Interviewer: The target is a DUF3783 domain-containing protein from Thermoplasmata.

Target sequence: MAEIGVMVYGFSKEAALEIREYLERINGEEVALVSGSGREEDIVGDILEDEGYDTFIELEDPRVVMFLGFDGPRIHASMDGFPSLEGGRPIFCTPTERNISWKLKELLEDLMEEREYFRNRQRQGG

Starting binder: MIDLKKMTKEELEKYLKEELKDIIPSFEDAVDEGDEDDLYFRLYLKVDGVEYKVSMIVIPVDGEKSAFIEVAGADDEEPFVTLKLK

This is the structural model for those sequences.
């Protein structure tokens, strides 16, 4: 059983496997791969426990990478060398006790809304 | 008994730079490298039993990349502080 993992959303299966391979290489251990594709109405915590789920749906936006069980140095190394995938960098995040009880769509909306809030504020602060 | 909402902006910046010292370099490097991609990371800090949403982003401002940290209470929609890293 892997001690760390990653949940991906918005990636093709090929890209998701590249992400896991990369993370296993940079971190030196097995990484569980979890997909959120098509599970927008499911509870995040349930999704994270379902390693056998094998559906991947590529999206232009959002594309999300959730680190599971990573410490700070691993997150830094993983983001710093993250492979160049079509469409730019994904949204990176971590789980909490609160957000694992949400439906995936609620988490996705929260991340996208906050990113857009940032972008709008900084355009005005320029 | 640390309460991030009661800190001055200067105190909070110092606190966060220490707490996030392993991650902040990724954002500072993204500014220095000047590539076209934004970098966005959402994490959470638990401080004396209170959870905060922390968002770190590198975006262009007036044609230059800048790095920011915003902090909000975990249940709040709006941050109570925005800090410019670089």
């Amino acid at each position: 059983m892997a001690e760390i993992g990653v949940m991906v959303y918005g990636f093709s299966k090929e890209a998701a496997l590249e992400i896991r391979e990369y993370l296993e290489r940079i971190n030196g251990e097995e990484v569980a791969l979890v997909s959120g594709s098509g599970r927008e109405e499911d509870i995040v915590g349930d999704i994270l426990e379902d390693e056998g789920y094998d559906t991947f749906i590529e999206l232009e936006d959002p594309r999300v990478v959730m680190f599971l069980g990573f410490d700070g140095p691993r997150i830094h190394a993983s983001m710093d060398g993250f492979p160049s995938l079509e469409g730019g960098r994904p949204i990176f995040c971590t789980p909490t006790e609160r957000n694992i009880s949400w439906k995936l769509k609620e988490l996705l909306e929260d991340l996208m809304e906050e990113r857009e809030y940032f972008r709008n504020r900084q355009r005005q602060g320029g | 008994m640390i309460d991030l909402k009661k800190m001055t902006k200067e105190e909070l910046e110092k606190y966060l730079k220490e707490e996030l010292k392993d991650i902040i370099p990724s954002f500072e490097d993204a500014v220095d490298e000047g590539d076209e991609d934004d970098l966005y990371f959402r994490l959470y800090l638990k401080v004396d039993g209170v959870e905060y949403k922390v968002s770190m982003i590198v975006i262009p401002v007036d044609g230059e990349k800048s790095a920011f940290i915003e902090v909000a209470g975990a249940d709040d929609e709006e941050p109570f502080v925005t800090l410019k890293l670089k």

Designer: Every structure and binding effect here is computed, not measured.

Interviewer: What does the binder edit D62S do?

Designer: D62 sits in a loop with no steady target contact. Predicted affinity is about the same, so the starting design stays the running best. Serine finds no lasting partner either, though binder I59 gains contact with target R119.

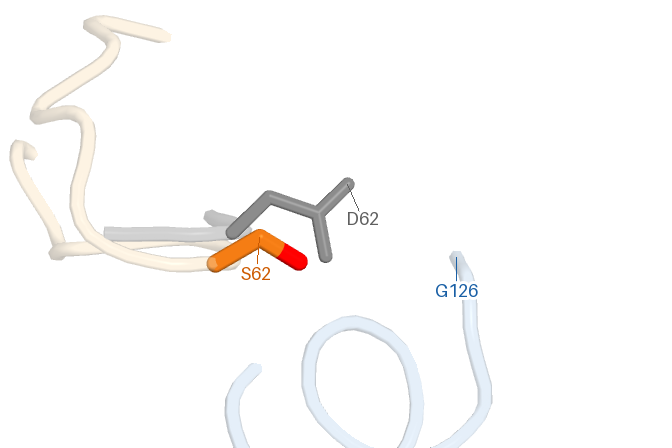
D62S near target G126, with the old side chain gray, the new one orange and target residues blue. Each close-up shows one of several predicted models, with close polar atoms joined by dashes; only those that persist from model to model count as bonds in the text.

Interviewer: And I59F?

Designer: I59, on the binder's second strand, rests against target Q122. This candidate is predicted to bind more tightly and becomes the running best. Phenylalanine touches both R119 and Q122, and binder D37 gains contact with target G88. The larger ring probably covers more of the target helix.

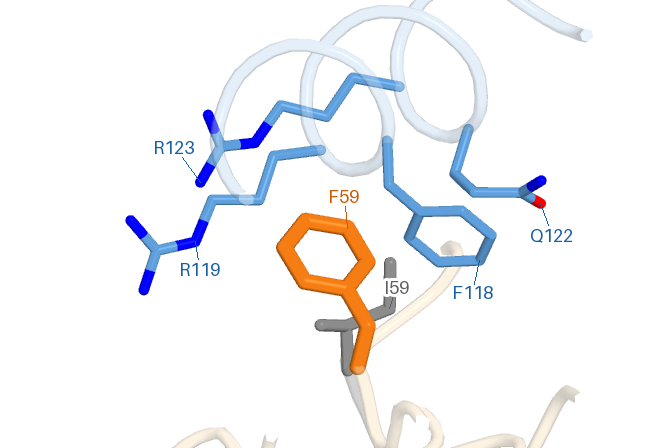
I59F with target F118, R119, Q122 and R123.

Interviewer: What about L43E?

Designer: L43, on the first strand, only grazes target T94. Predicted affinity is lower, and the edit is dropped. Glutamate also just brushes T94, so contacts explain little. A charge may be unwelcome where leucine supports the binder's own fold.

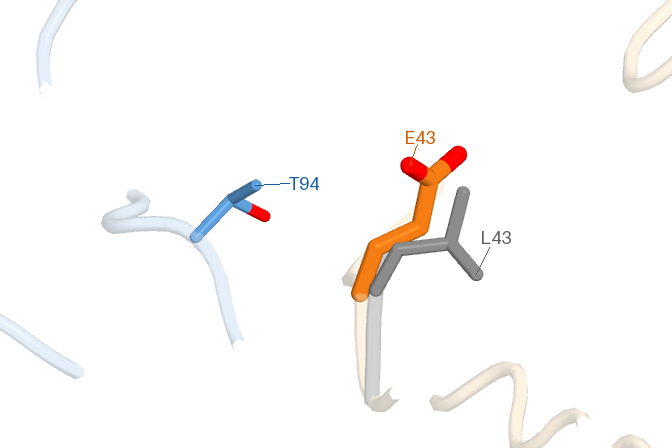
L43E beside target T94.

Interviewer: How does F59D fare?

Designer: F59 lies against target R119 and Q122. The candidate is far less likely to bind, by the model, which cannot place it reliably on the target. F59 stays. Aspartate might seem a match for arginine, but this spot apparently needs nonpolar bulk.

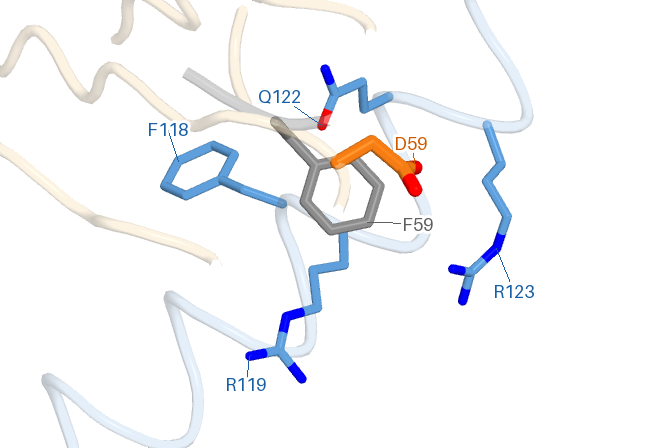
F59D with target F118, R119, Q122 and R123.

Interviewer: What happens with D38T?

Designer: D38, in the loop before the first strand, forms a salt bridge with target R119. Predicted affinity hardly moves, and the running best stands. Threonine only skims R89 and R119, while neighbouring D37 loses its G88 contact and backbone hydrogen bond to R89. Binder E51 gains contact with target T96, and binder K65 no longer sits by the like-charged R89. The bridge seems dispensable, or its loss is offset.

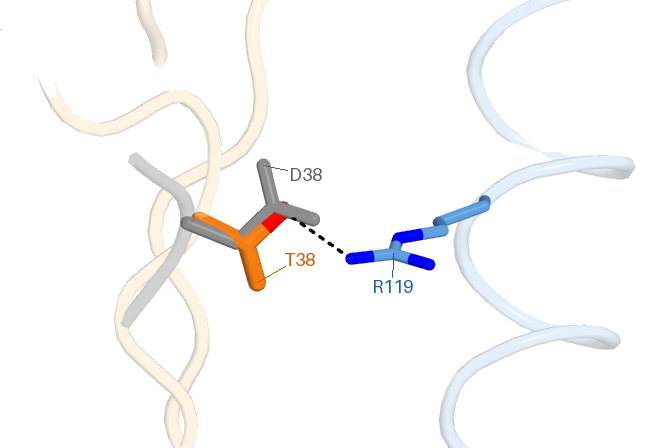
D38T near target R119.

Interviewer: And E51L?

Designer: E51, on the second strand, pairs with the charge of target R98. The candidate is predicted to bind about as tightly, so E51 remains. Leucine lies against R98, suggesting that nonpolar contact with arginine can replace the salt bridge.

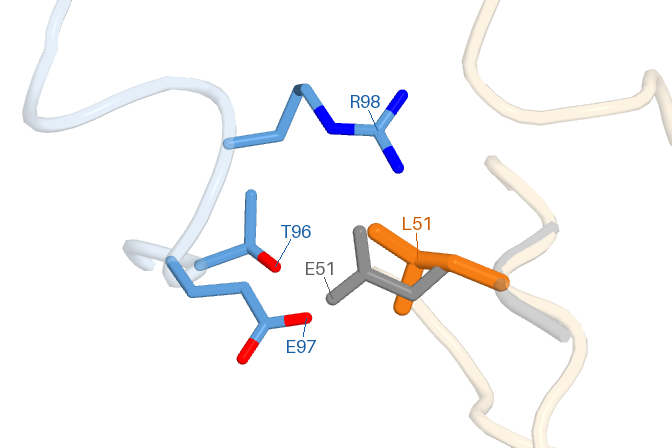
E51L with target T96, E97 and R98.

Interviewer: What does D38I do?

Designer: It also replaces the aspartate that bridges to target R119. Predicted affinity falls, and D38 stays. Isoleucine makes only glancing contact with R89 and R119, and D37 loses the same contacts as with threonine. That doesn't explain the different outcomes, but a larger, wholly nonpolar side chain may suit this charged loop less well.

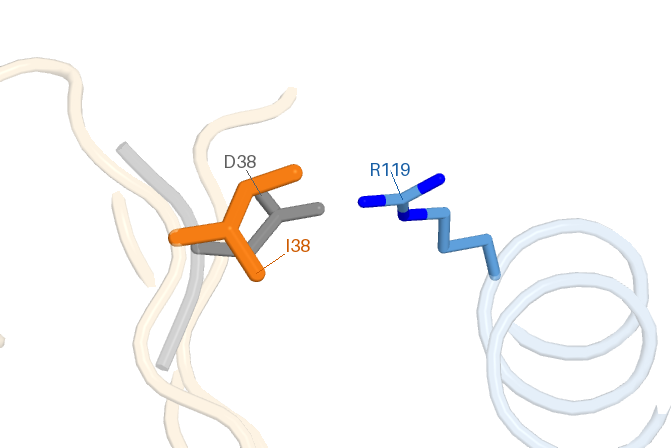
D38I near target R119.

Interviewer: What about its neighbour, with D37K?

Designer: D37 nestles against target G88 and R89, with hydrogen bonds to R89 that involve the backbone. This candidate is predicted to bind more weakly and is set aside. Lysine keeps only the G88 contact, although binder E78 now touches target Y117. The lost bonds and a positive charge near arginine probably both hurt.

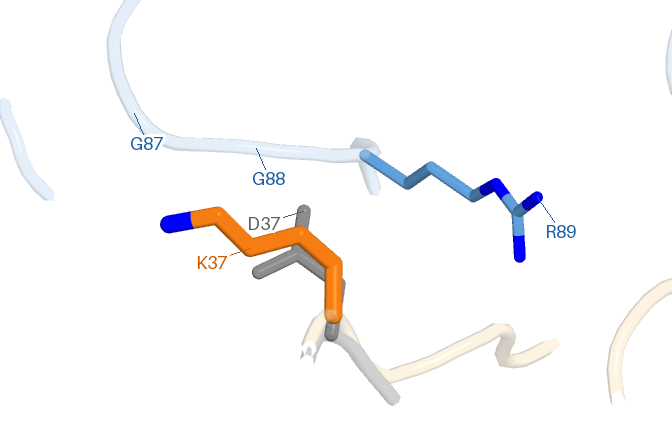
D37K with target G87, G88 and R89.

Interviewer: How does F41H turn out?

Designer: F41, on the first strand, fills a largely hydrophobic patch of target F67, I75, M79, F92, C93 and T94. The candidate is less likely to bind, by the model, so the edit is dropped. Histidine hydrogen-bonds to the F92 backbone but loses I75 and T94, and binder D37 loses its backbone bond to R89. A polar ring probably fits these oily surroundings poorly.

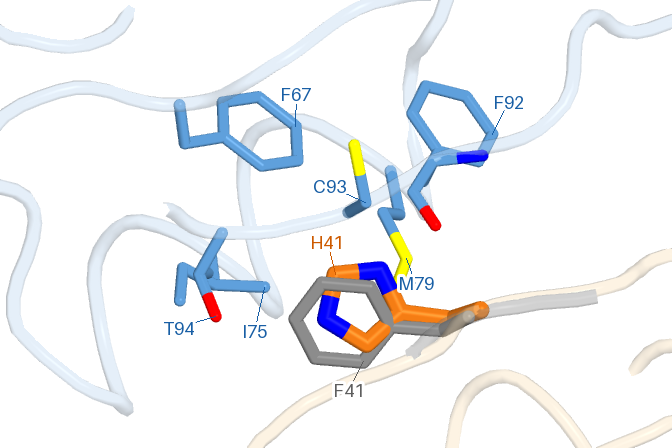
F41H among target F67, I75, M79, F92, C93 and T94.

Interviewer: And E51G?

Designer: This removes the side chain that bridges to target R98. Predicted affinity is lower, and E51 is retained. Glycine has no steady target contact, and binder D37 loses touch with G88. Since leucine is tolerated, the likely need is a side chain that reaches R98, charged or not. Glycine may also loosen the strand.

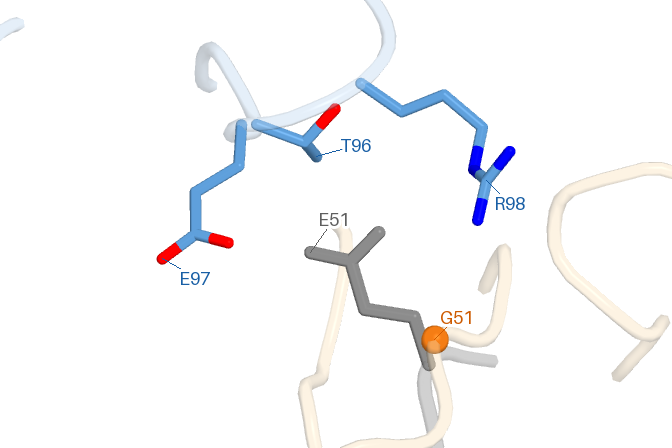
E51G with target T96, E97 and R98.

Interviewer: What comes of D37T?

Designer: Threonine replaces the aspartate that touches target G88 and hydrogen-bonds to R89. The candidate is predicted to bind more weakly, so D37 stays. T37 still leans on R89, but the bonds and the G88 contact disappear. Being small and polar is apparently not enough.

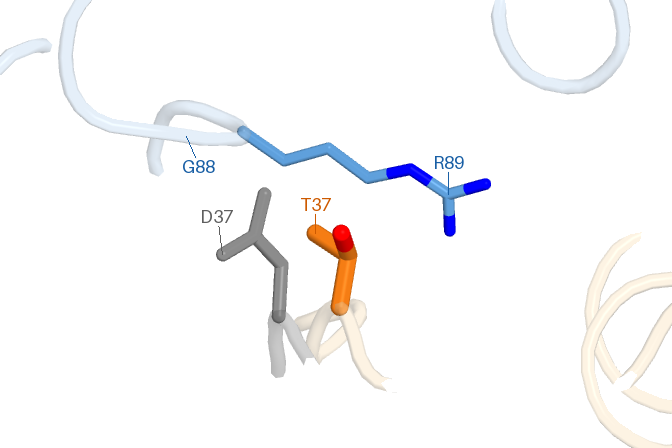
D37T with target G88 and R89.

Interviewer: And F59N?

Designer: It swaps out the ring lying on target R119 and Q122. Predicted affinity is far lower, and F59 is kept. No trustworthy bound arrangement emerges, as with aspartate. Asparagine is neutral, so the shared problem is probably lost hydrophobic surface more than charge.

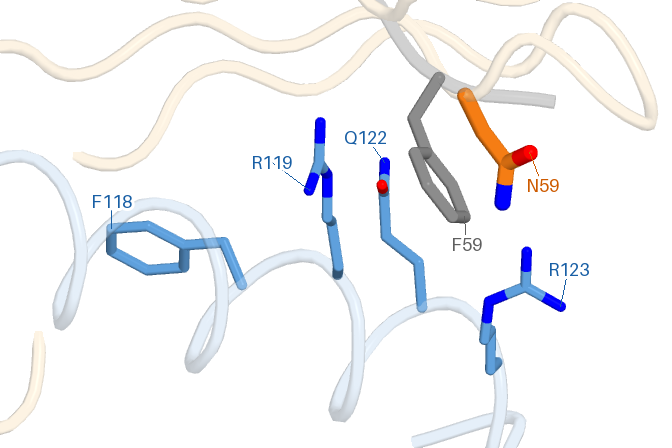
F59N with target F118, R119, Q122 and R123.

Interviewer: What does D37L do?

Designer: It again changes the aspartate held against target G88 and R89. By the model, this candidate is less likely to bind, and it is not kept. Leucine touches only G88, and binder L39 also loses contact with R89. Nonpolar bulk seems no substitute for aspartate's hydrogen bonding.

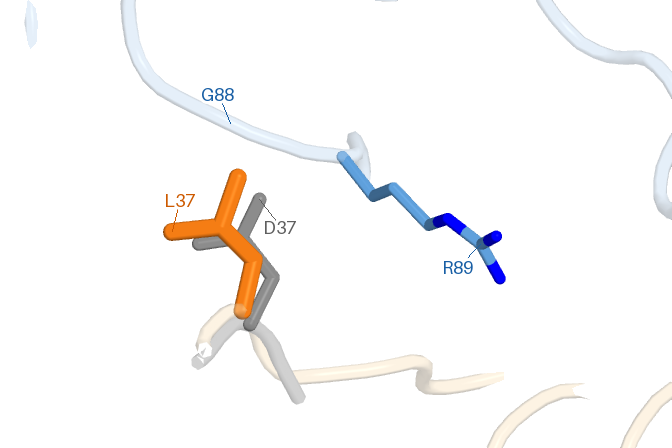
D37L with target G88 and R89.

Interviewer: How about R42N?

Designer: R42, on the first strand, makes backbone hydrogen bonds with target F92 and T94, forms salt bridges with D110 and E114, and touches L111. Predicted affinity is essentially unchanged, so R42 stays. Asparagine loses the bridges but keeps the backbone bonds and L111. Binder Y40 trades its I91 contact and E114 bond for a bond to R119, while binder S26 and Y44 reach target D80 and R98. The strand pairing may matter more than the charge, or these shifts may compensate.

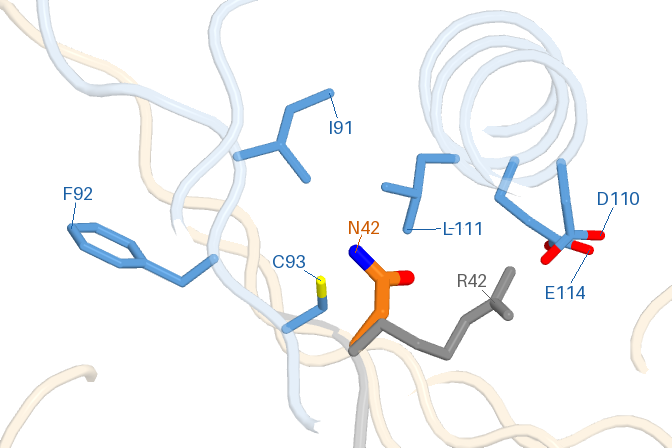
R42N with target I91, F92, C93, D110, L111 and E114.

Interviewer: And F41L?

Designer: This replaces the ring that contacts target F67, I75, M79, F92, C93 and T94. The candidate is predicted to bind far more tightly and becomes the running best, carrying I59F with it. Leucine touches just M79, F92 and C93, while I23 on the binder's first helix now meets I75. A smaller side chain that stays hydrophobic, unlike histidine, may let that helix settle against the target.

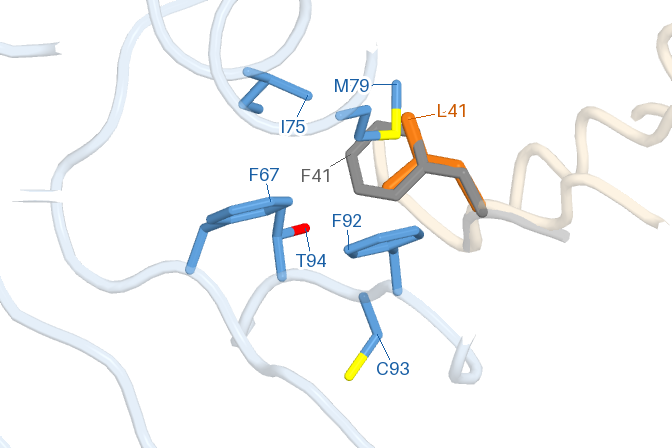
F41L among target F67, I75, M79, F92, C93 and T94.

Interviewer: What happens with D37P?

Designer: In the running best, D37 touches target G88 and holds R89 through hydrogen bonds and a salt bridge. Predicted affinity is far lower, and the edit is discarded. Proline keeps G88 and a backbone bond to R89, but the bridge goes, as do the bonds from binder D35 and D38 to R89. Its rigid ring probably reshapes the loop, on top of removing the acidic group.

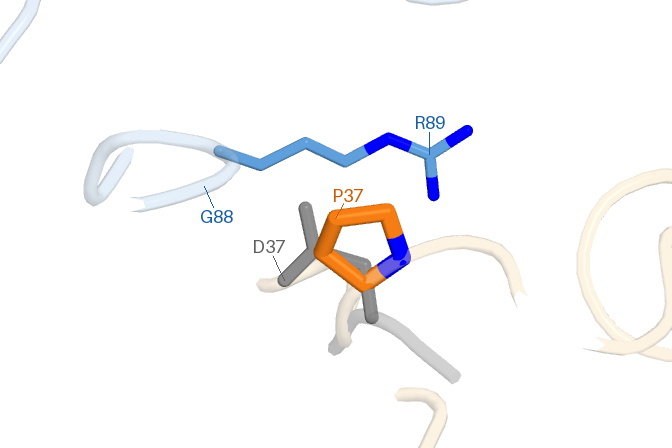
D37P with target G88 and R89.

Interviewer: Which design is best overall?

Designer: The one with F41L/I59F, which is predicted to bind far more tightly than the start.

Final binder: MIDLKKMTKEELEKYLKEELKDIIPSFEDAVDEGDEDDLYLRLYLKVDGVEYKVSMIVFPVDGEKSAFIEVAGADDEEPFVTLKLK

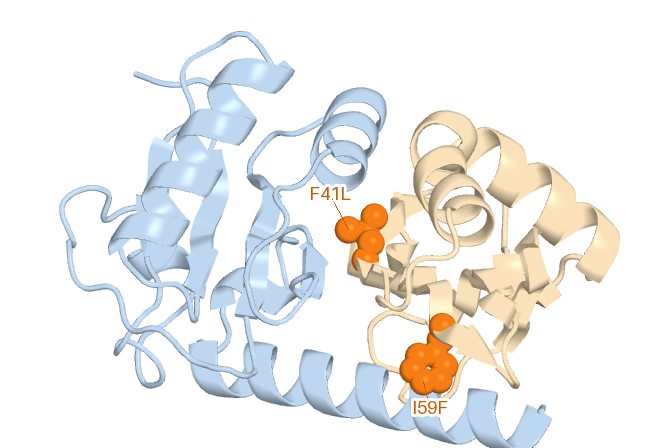
The whole final complex, with the target pale blue, the binder pale orange and the side chains that differ from the start as orange spheres.

Interviewer: What does this target want from a binder?

Designer: The predictions favor a strand that pairs with target F92 and T94 through the backbone of binder Y40 and R42, with hydrophobic contacts on either side. At binder position 41, facing target M79 and F92, leucine does much better than phenylalanine, while polar histidine does worse. At 59, beside target F118 and R119, they favor phenylalanine over isoleucine and strongly disfavor small polar residues.

Target R89 calls for aspartate at binder position 37, where lysine, threonine, leucine and especially proline lower predicted affinity. Position 51 needs a side chain that reaches target R98, whether glutamate or leucine. The salt bridges from 38 and 42 look replaceable, by threonine and asparagine respectively. The predictions argue against isoleucine at 38, glutamate at 43 and glycine at 51.